# Side-chain changes in a minibinder against phosphoribosyl-AMP cyclohydrolase

The starting design is a 71-residue minibinder that lays its second and third helices against a bacterial phosphoribosyl-AMP cyclohydrolase, an enzyme of histidine biosynthesis. All structures and binding effects described here are computed rather than measured.

Target sequence: MSDNWIENLKYDERGLIPAIAQDHQDGTILMMAWMNRHALELTIATGEVHYWSRSRQELWHKGATSGHIQKLKKLYYDCDRDVILVKIEQVGDIACHTGERSCFFKEVPLTK

Starting design: GEIIRLLKRLLKRFERFLKRKDSSIGQMLYNIFKRHLKFAKENSGKPGFKEYEKRYRRAIKRGNKWLKENQ

This is the structural model for those sequences.
Amino acid sequence: MSDNWIENLKYDERGLIPAIAQDHQDGTILMMAWMNRHALELTIATGEVHYWSRSRQELWHKGATSGHIQKLKKLYYDCDRDVILVKIEQVGDIACHTGERSCFFKEVPLTK
Amino acid sequence: GEIIRLLKRLLKRFERFLKRKDSSIGQMLYNIFKRHLKFAKENSGKPGFKEYEKRYRRAIKRGNKWLKENQ
């Protein structure tokens, strides 16, 4: 834990790593976004999730304006070191900019 | 500025804590704050740095709380 695991993550060519946010209590997958190293380190240091906005090219403190912050409970990197999982408490139970709890609310039918 | 002074003070508190206790979490937090002190020194006064100051204040508050809880 005190070693260089943050530096050894497989950031992509833009210095980004995908991050999945999961509700720490019921396991719902809430959203996916990207972090650069700075966003990851601030997430750890503040206990509040920060992403990197690809569209705005800036640090993104999730929920800072709305109050719907994501409180960090547990943090994982995957076996290949190329994905982050954050288990979080979603304040206000709204993770999506649409007002939905989860960004994954549009189901694609797989049967008729 | 004030963020640099606060980060330096926090790092000294972590150093004293780590001399007394083995803590992998404490060491990780120390390393993060040390790297961000370097960033703050190099980027203070540049455009966009003010956005980081607010985040650092939150991080410093949490770091001090962690030290109190794990003394």

On binder helix 2, Met28, Ile32 and Phe33 cover target Ile44 and Ala45, while Arg35, His36 and Phe39 face the stretch of the same target helix from Arg37 to Leu42. On binder helix 3, Tyr52, Arg55 and Tyr56 gather around target Leu42, and Arg58, Ala59 and Arg62 lie over target Ala45 to Gly47. Helix 3 also reaches the target's strand residues His50, Leu59 and His61.

Each variant is made from the best design so far, called the working design, and every change is in the binder.

## 1. I25M and M28F

If I25M and M28F go ahead, the working design is predicted to remain by far the better binder. Binder Ile25 has no lasting contact, whereas Met28 rests on target Ile44. The variant cannot be placed reliably on the target. A rigid ring may fit poorly where flexible methionine lies, but either change could be responsible.

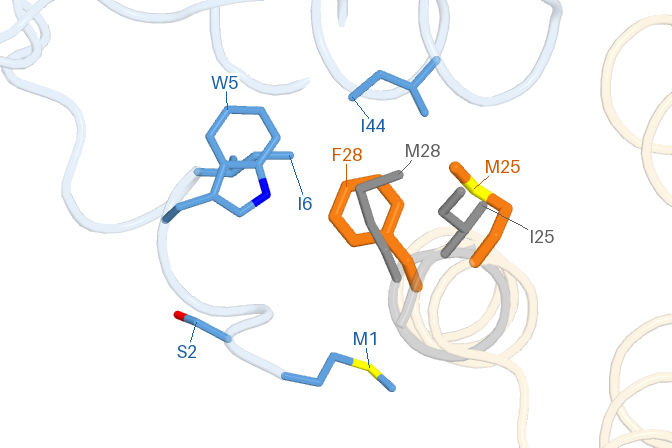
I25M and M28F near target Met1, Trp5 and Ile44, with old side chains in gray, new ones in orange and target residues in blue. Each close-up shows one of several predicted models, with close polar atoms joined by dashes; the text counts only contacts that most of the models share.

## 2. Y56Q

Versus the working design, the Y56Q variant is predicted to be a much weaker binder. Binder Tyr56 hydrogen-bonds to target His38 and lies against Leu42, and with glutamine no dependable binding mode emerges. Glutamine can also form hydrogen bonds, so the ring's reach and nonpolar surface probably matter.

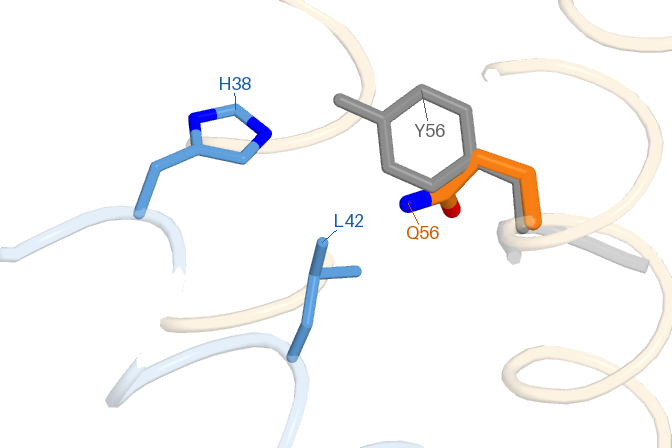
Y56Q, superimposed on the earlier design's pose, beside target His38 and Leu42.

## 3. M28S and R35E

The computed effect of M28S with R35E on binding is a large reduction from the working design. Binder Met28 covers target Ile44, and binder Arg35 forms a salt bridge with target Glu41 despite the nearby positive Arg37. The variant's placement is uncertain. Serine removes nonpolar surface and glutamate would face a like charge, so both are plausible causes.

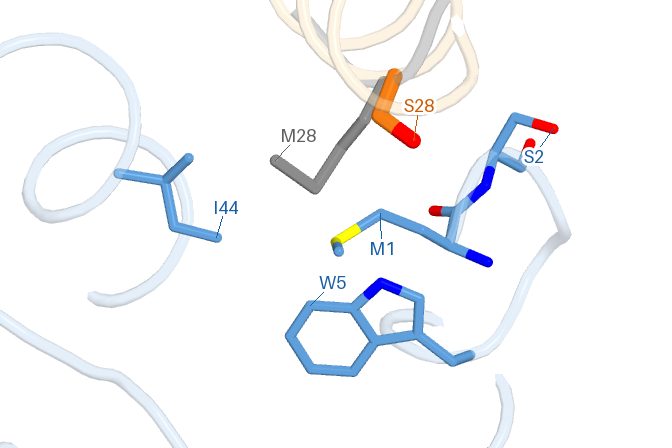
M28S, overlaid on the earlier pose, near target Trp5 and Ile44.

## 4. S24A and E51I

Of the working design and the S24A, E51I variant, the better predicted binder is the variant, by a wide margin. Binder Ser24 touches target Met1, while Ala24 only grazes Ser2. Binder Glu51 has no stable partner, but Ile51 meets target Leu59.

Elsewhere, binder Arg55 gains a hydrogen bond to target His61, and binder His36 loses its hydrogen bonds to target His38 and Glu41. The new hydrophobic pairing is an attractive explanation, although neither change is tested alone. Both enter the working design.

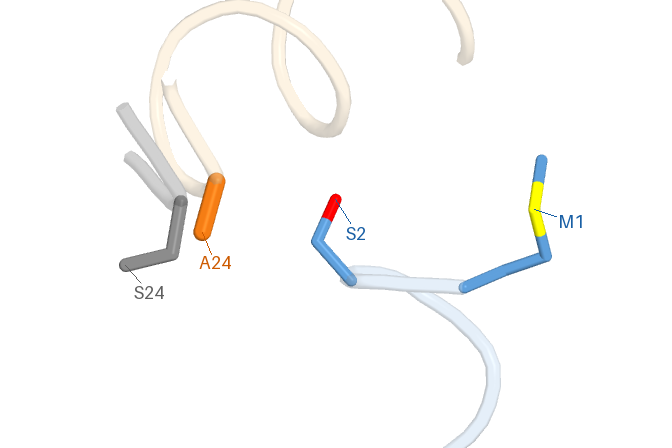
S24A beside target Met1 and Ser2.

## 5. R55L and R62N

Relative to the working design, R55L with R62N leaves the modelled association about the same. Binder Leu55 loses the hydrogen bond to target His61, but still touches Leu42, His50 and His61 and adds Leu59. Binder Asn62 hydrogen-bonds to the target backbone at Ala45, where arginine uses Ile44. These substitutes appear to do comparable work, and they are not carried forward.

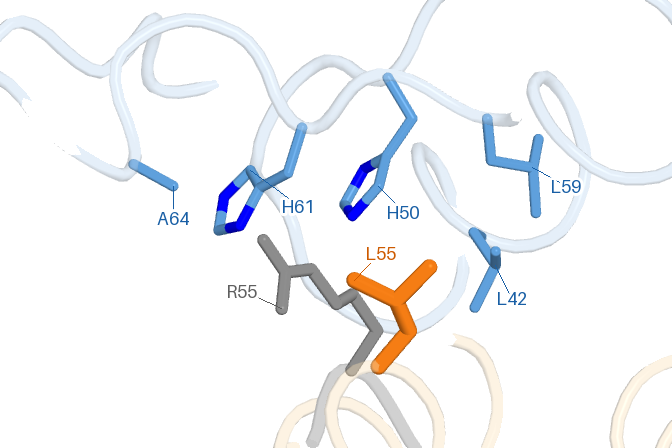
R55L among target Leu42, His50, Leu59 and His61.

## 6. R58M

If R58M goes ahead, the working design is expected to be roughly matched as a binder. Binder Arg58 forms a salt bridge with target Glu48 and touches His61, whereas methionine lies along Thr46, Glu48 and His61. Binder His36 also regains its hydrogen bonds. These gains may offset the lost charge pair, and the working design keeps arginine.

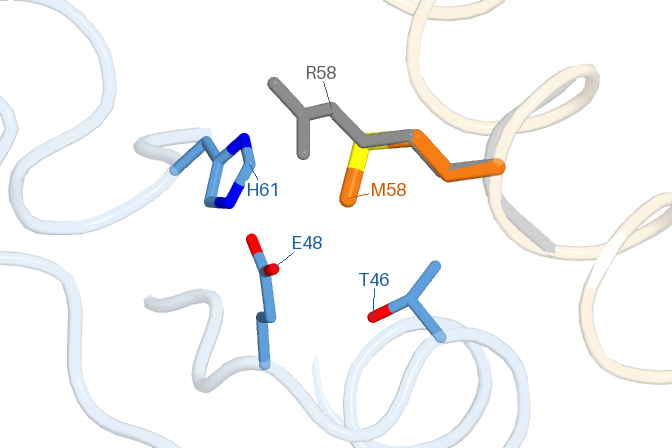
R58M beside target Thr46, Glu48 and His61.

## 7. M28H

Versus the working design, the M28H variant is predicted to bind far more weakly. Binder Met28 now lies against target Asp3 and Trp5, and histidine leaves the complex without a credible arrangement. A flexible, nonpolar chain probably suits the tryptophan better than a polar ring does.

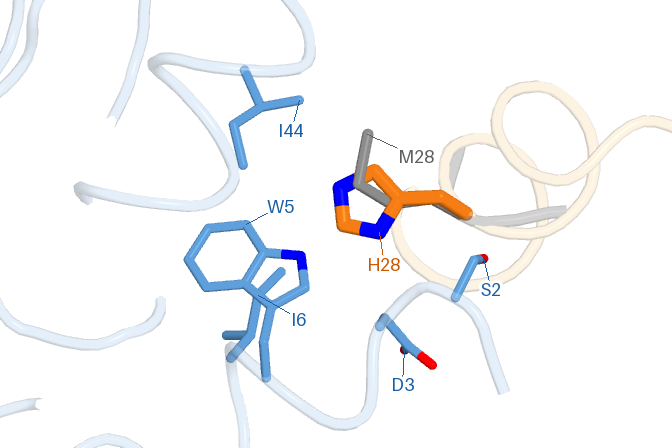
M28H, overlaid on the earlier pose, near target Asp3, Trp5 and Ile44.

## 8. Y52R

The predicted effect of Y52R on binding, judged against the working design, is a steep reduction. Binder Tyr52 spans target His38, Leu42 and Leu59, linking helix and strand. The variant has no well-defined position, perhaps because it brings a charge onto two leucines that the ring covers.

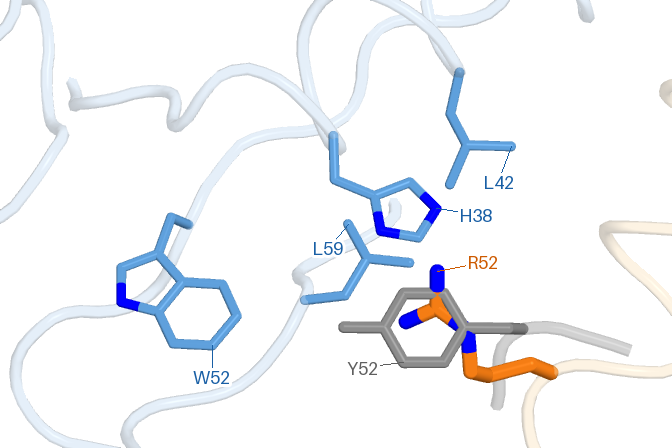
Y52R, overlaid on the earlier pose, near target His38, Leu42 and Leu59.

## 9. F33G

Between the working design and the F33G variant, the working design is by far the better modelled binder. Binder Phe33 sits over target Ala45, and the variant finds no convincing fit. Glycine removes that cover and may also loosen helix 2.

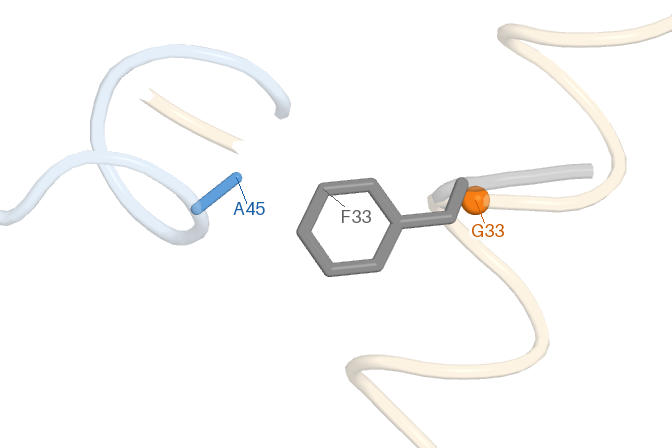
F33G opposite target Ala45.

## 10. R55N and R62T

Relative to the working design, R55N with R62T greatly weakens the predicted association. The binder's arginines hydrogen-bond to target His61 and the Ile44 backbone, and the contacts of their replacements cannot be assigned reliably. Variant 5 shows that neither arginine is indispensable. Asparagine may be too polar to cover target Leu42, or branched threonine may suit the helix poorly.

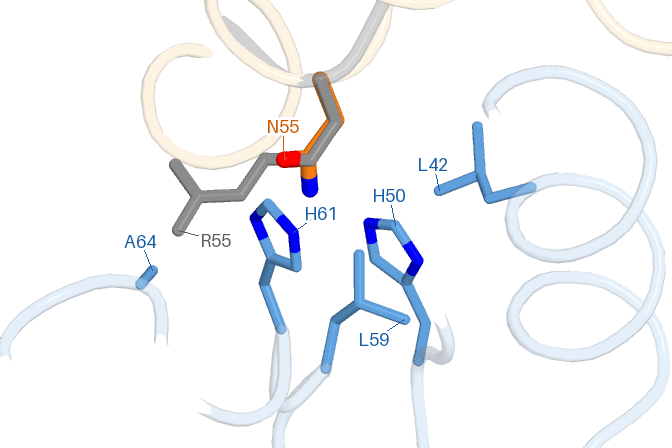
R55N among target Leu42, His50, Leu59 and His61.

## 11. A59K

If A59K goes ahead, the working design is expected to stay much the stronger binder. Binder Ala59 meets target Ala45, one small side chain against another. The variant yields no trustworthy complex, which suggests that this close approach has no room for a long, charged residue.

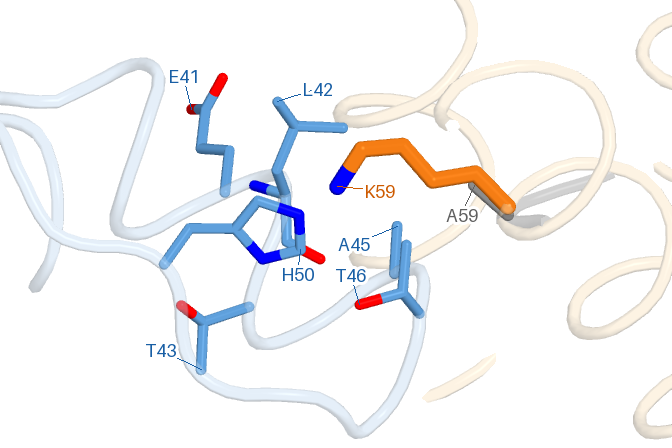
A59K, overlaid on the earlier pose, near target Leu42, Ala45 and Thr46.

## 12. R35E and F39Y

Versus the working design, the R35E, F39Y variant is computed to be a far weaker binder. Binder Arg35 now pairs with target Asp3 as well as Glu41, and binder Phe39 leans on target His38. The variant's orientation is unresolved. Repulsion between acidic groups is a likely contributor, though the added hydroxyl cannot be excluded.

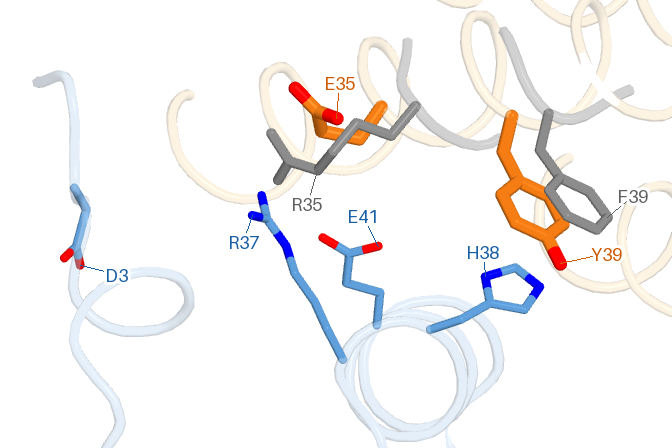
R35E and F39Y facing target Asp3, Arg37, His38 and Glu41.

## 13. R35P and Y52L

The modelled effect of R35P with Y52L is a large loss of binding against the working design. No reliable arrangement is found. Proline cannot keep the salt bridges of binder Arg35 and may distort helix 2, while leucine may not span target His38 to Leu59 as tyrosine does. Their separate costs are unknown.

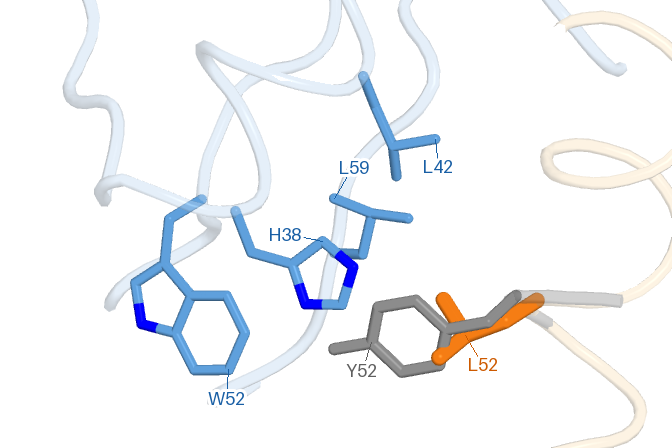
Y52L, overlaid on the earlier pose, near target His38, Leu42 and Leu59.

## 14. F39L and Y56L

Of the working design and the F39L, Y56L variant, the working design is predicted to bind much better. Binder Leu39 still reaches target His38, but Leu56 loses the hydrogen bond to it and only brushes Leu42. Binder Tyr52 also slips off target His38 and Leu59, and binder Arg35 loses target Asp3, although binder His36 gains contacts. Read with variant 2, this suggests that Tyr56 helps seat its neighbours.

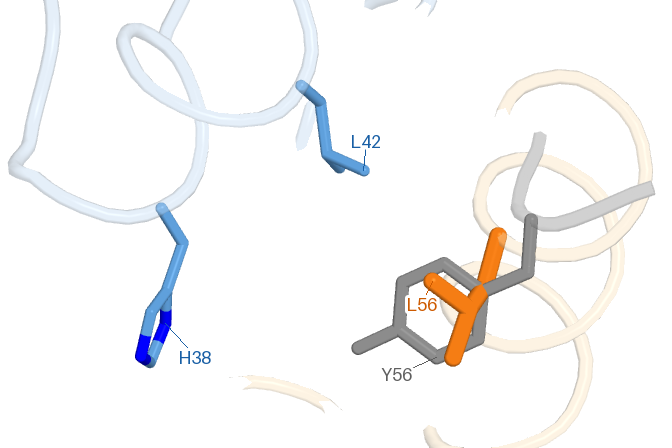
Y56L beside target His38 and Leu42.

## 15. H36Q and F39T

Relative to the working design, H36Q with F39T sharply weakens the computed association. Binder His36 rests on target Leu42, whereas glutamine merely skims Leu42 and Ala45. Binder Thr39 loses phenylalanine's hold on target His38, and binder Arg55 and Arg62 lose their hydrogen bonds. Removing both rings probably leaves the target helix poorly covered.

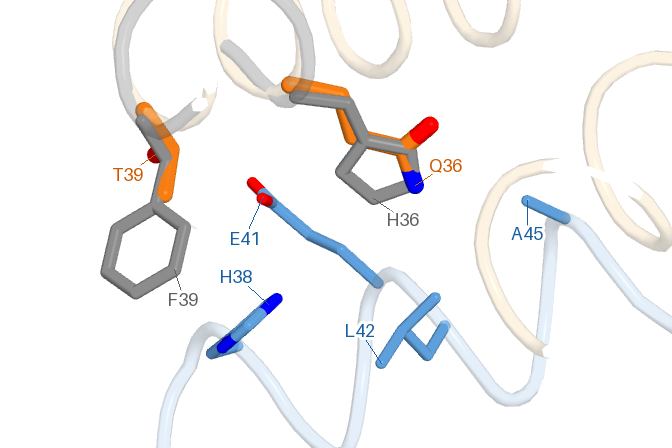
H36Q and F39T facing target His38, Glu41, Leu42 and Ala45.

## 16. H36F

If H36F goes ahead, the working design is predicted to be far outperformed as a binder. Binder His36 touches only target Leu42, while phenylalanine spreads across His38, Glu41, Leu42 and Ala45. A contact between binder Asn31 and target Asp3 is lost. Histidine makes no hydrogen bond to the target in the working design, so a larger, nonpolar ring probably buries more surface at little cost. H36F is carried forward.

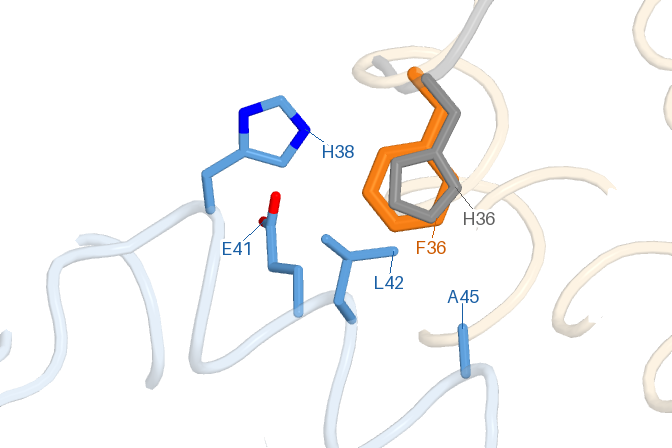
H36F facing target His38, Glu41, Leu42 and Ala45.

## 17. R58M with Phe36 present

Versus the working design, the R58M variant is predicted to be the stronger binder. Binder Met58 gives up the salt bridge to target Glu48, keeps contact with His61 and adds Thr46, whose methyl group may suit a nonpolar neighbour. The same change is neutral alongside His36 in variant 6, and the contacts do not clearly explain the difference. R58M is kept.

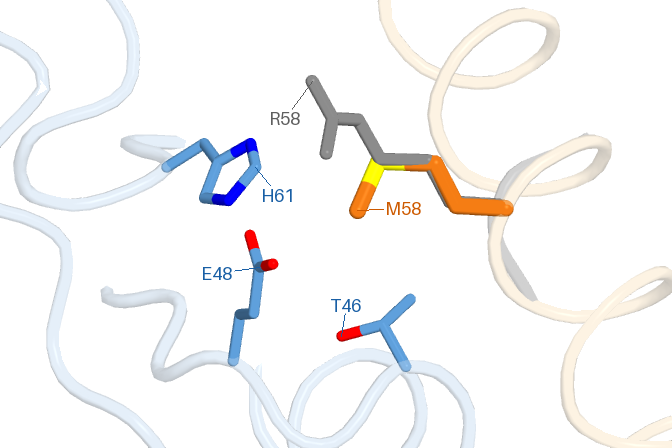
R58M near target Thr46, Glu48 and His61.

## The final design and what the target favors

The best design carries S24A, H36F, E51I and R58M, and is predicted to bind far better than the start, with a confidently modelled interface.

Final design: GEIIRLLKRLLKRFERFLKRKDSAIGQMLYNIFKRFLKFAKENSGKPGFKIYEKRYRMAIKRGNKWLKENQ

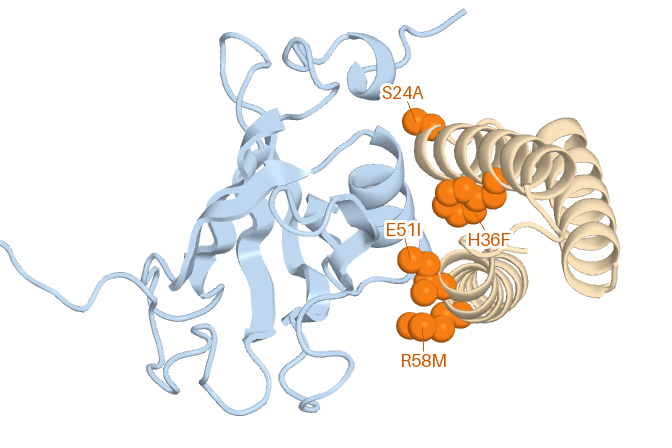
The final complex, with the target in pale blue, the binder in pale orange and side chains that differ from the start as orange spheres.

The predictions favor aromatic cover around target His38 and Leu42, supplied by binder Phe36, Phe39, Tyr52 and Tyr56, with Tyr56 also hydrogen-bonding to His38. Single changes support all of these except Phe39. Around them, the favored binder has flexible methionine at 28, hydrophobic bulk at 33, small alanine at 59 and, with Phe36 present, methionine at 58. Isoleucine at 51 and arginine at 35 appear to suit target Leu59 and Glu41 respectively, though the evidence comes from paired changes. Binder positions 55 and 62 accept either two arginines or leucine with asparagine.

The predictions disfavor removing the central rings, placing polar residues at binder position 28 or putting a long, charged chain at 59. Less directly, they argue against glutamate or proline at 35, and against asparagine at 55 combined with threonine at 62.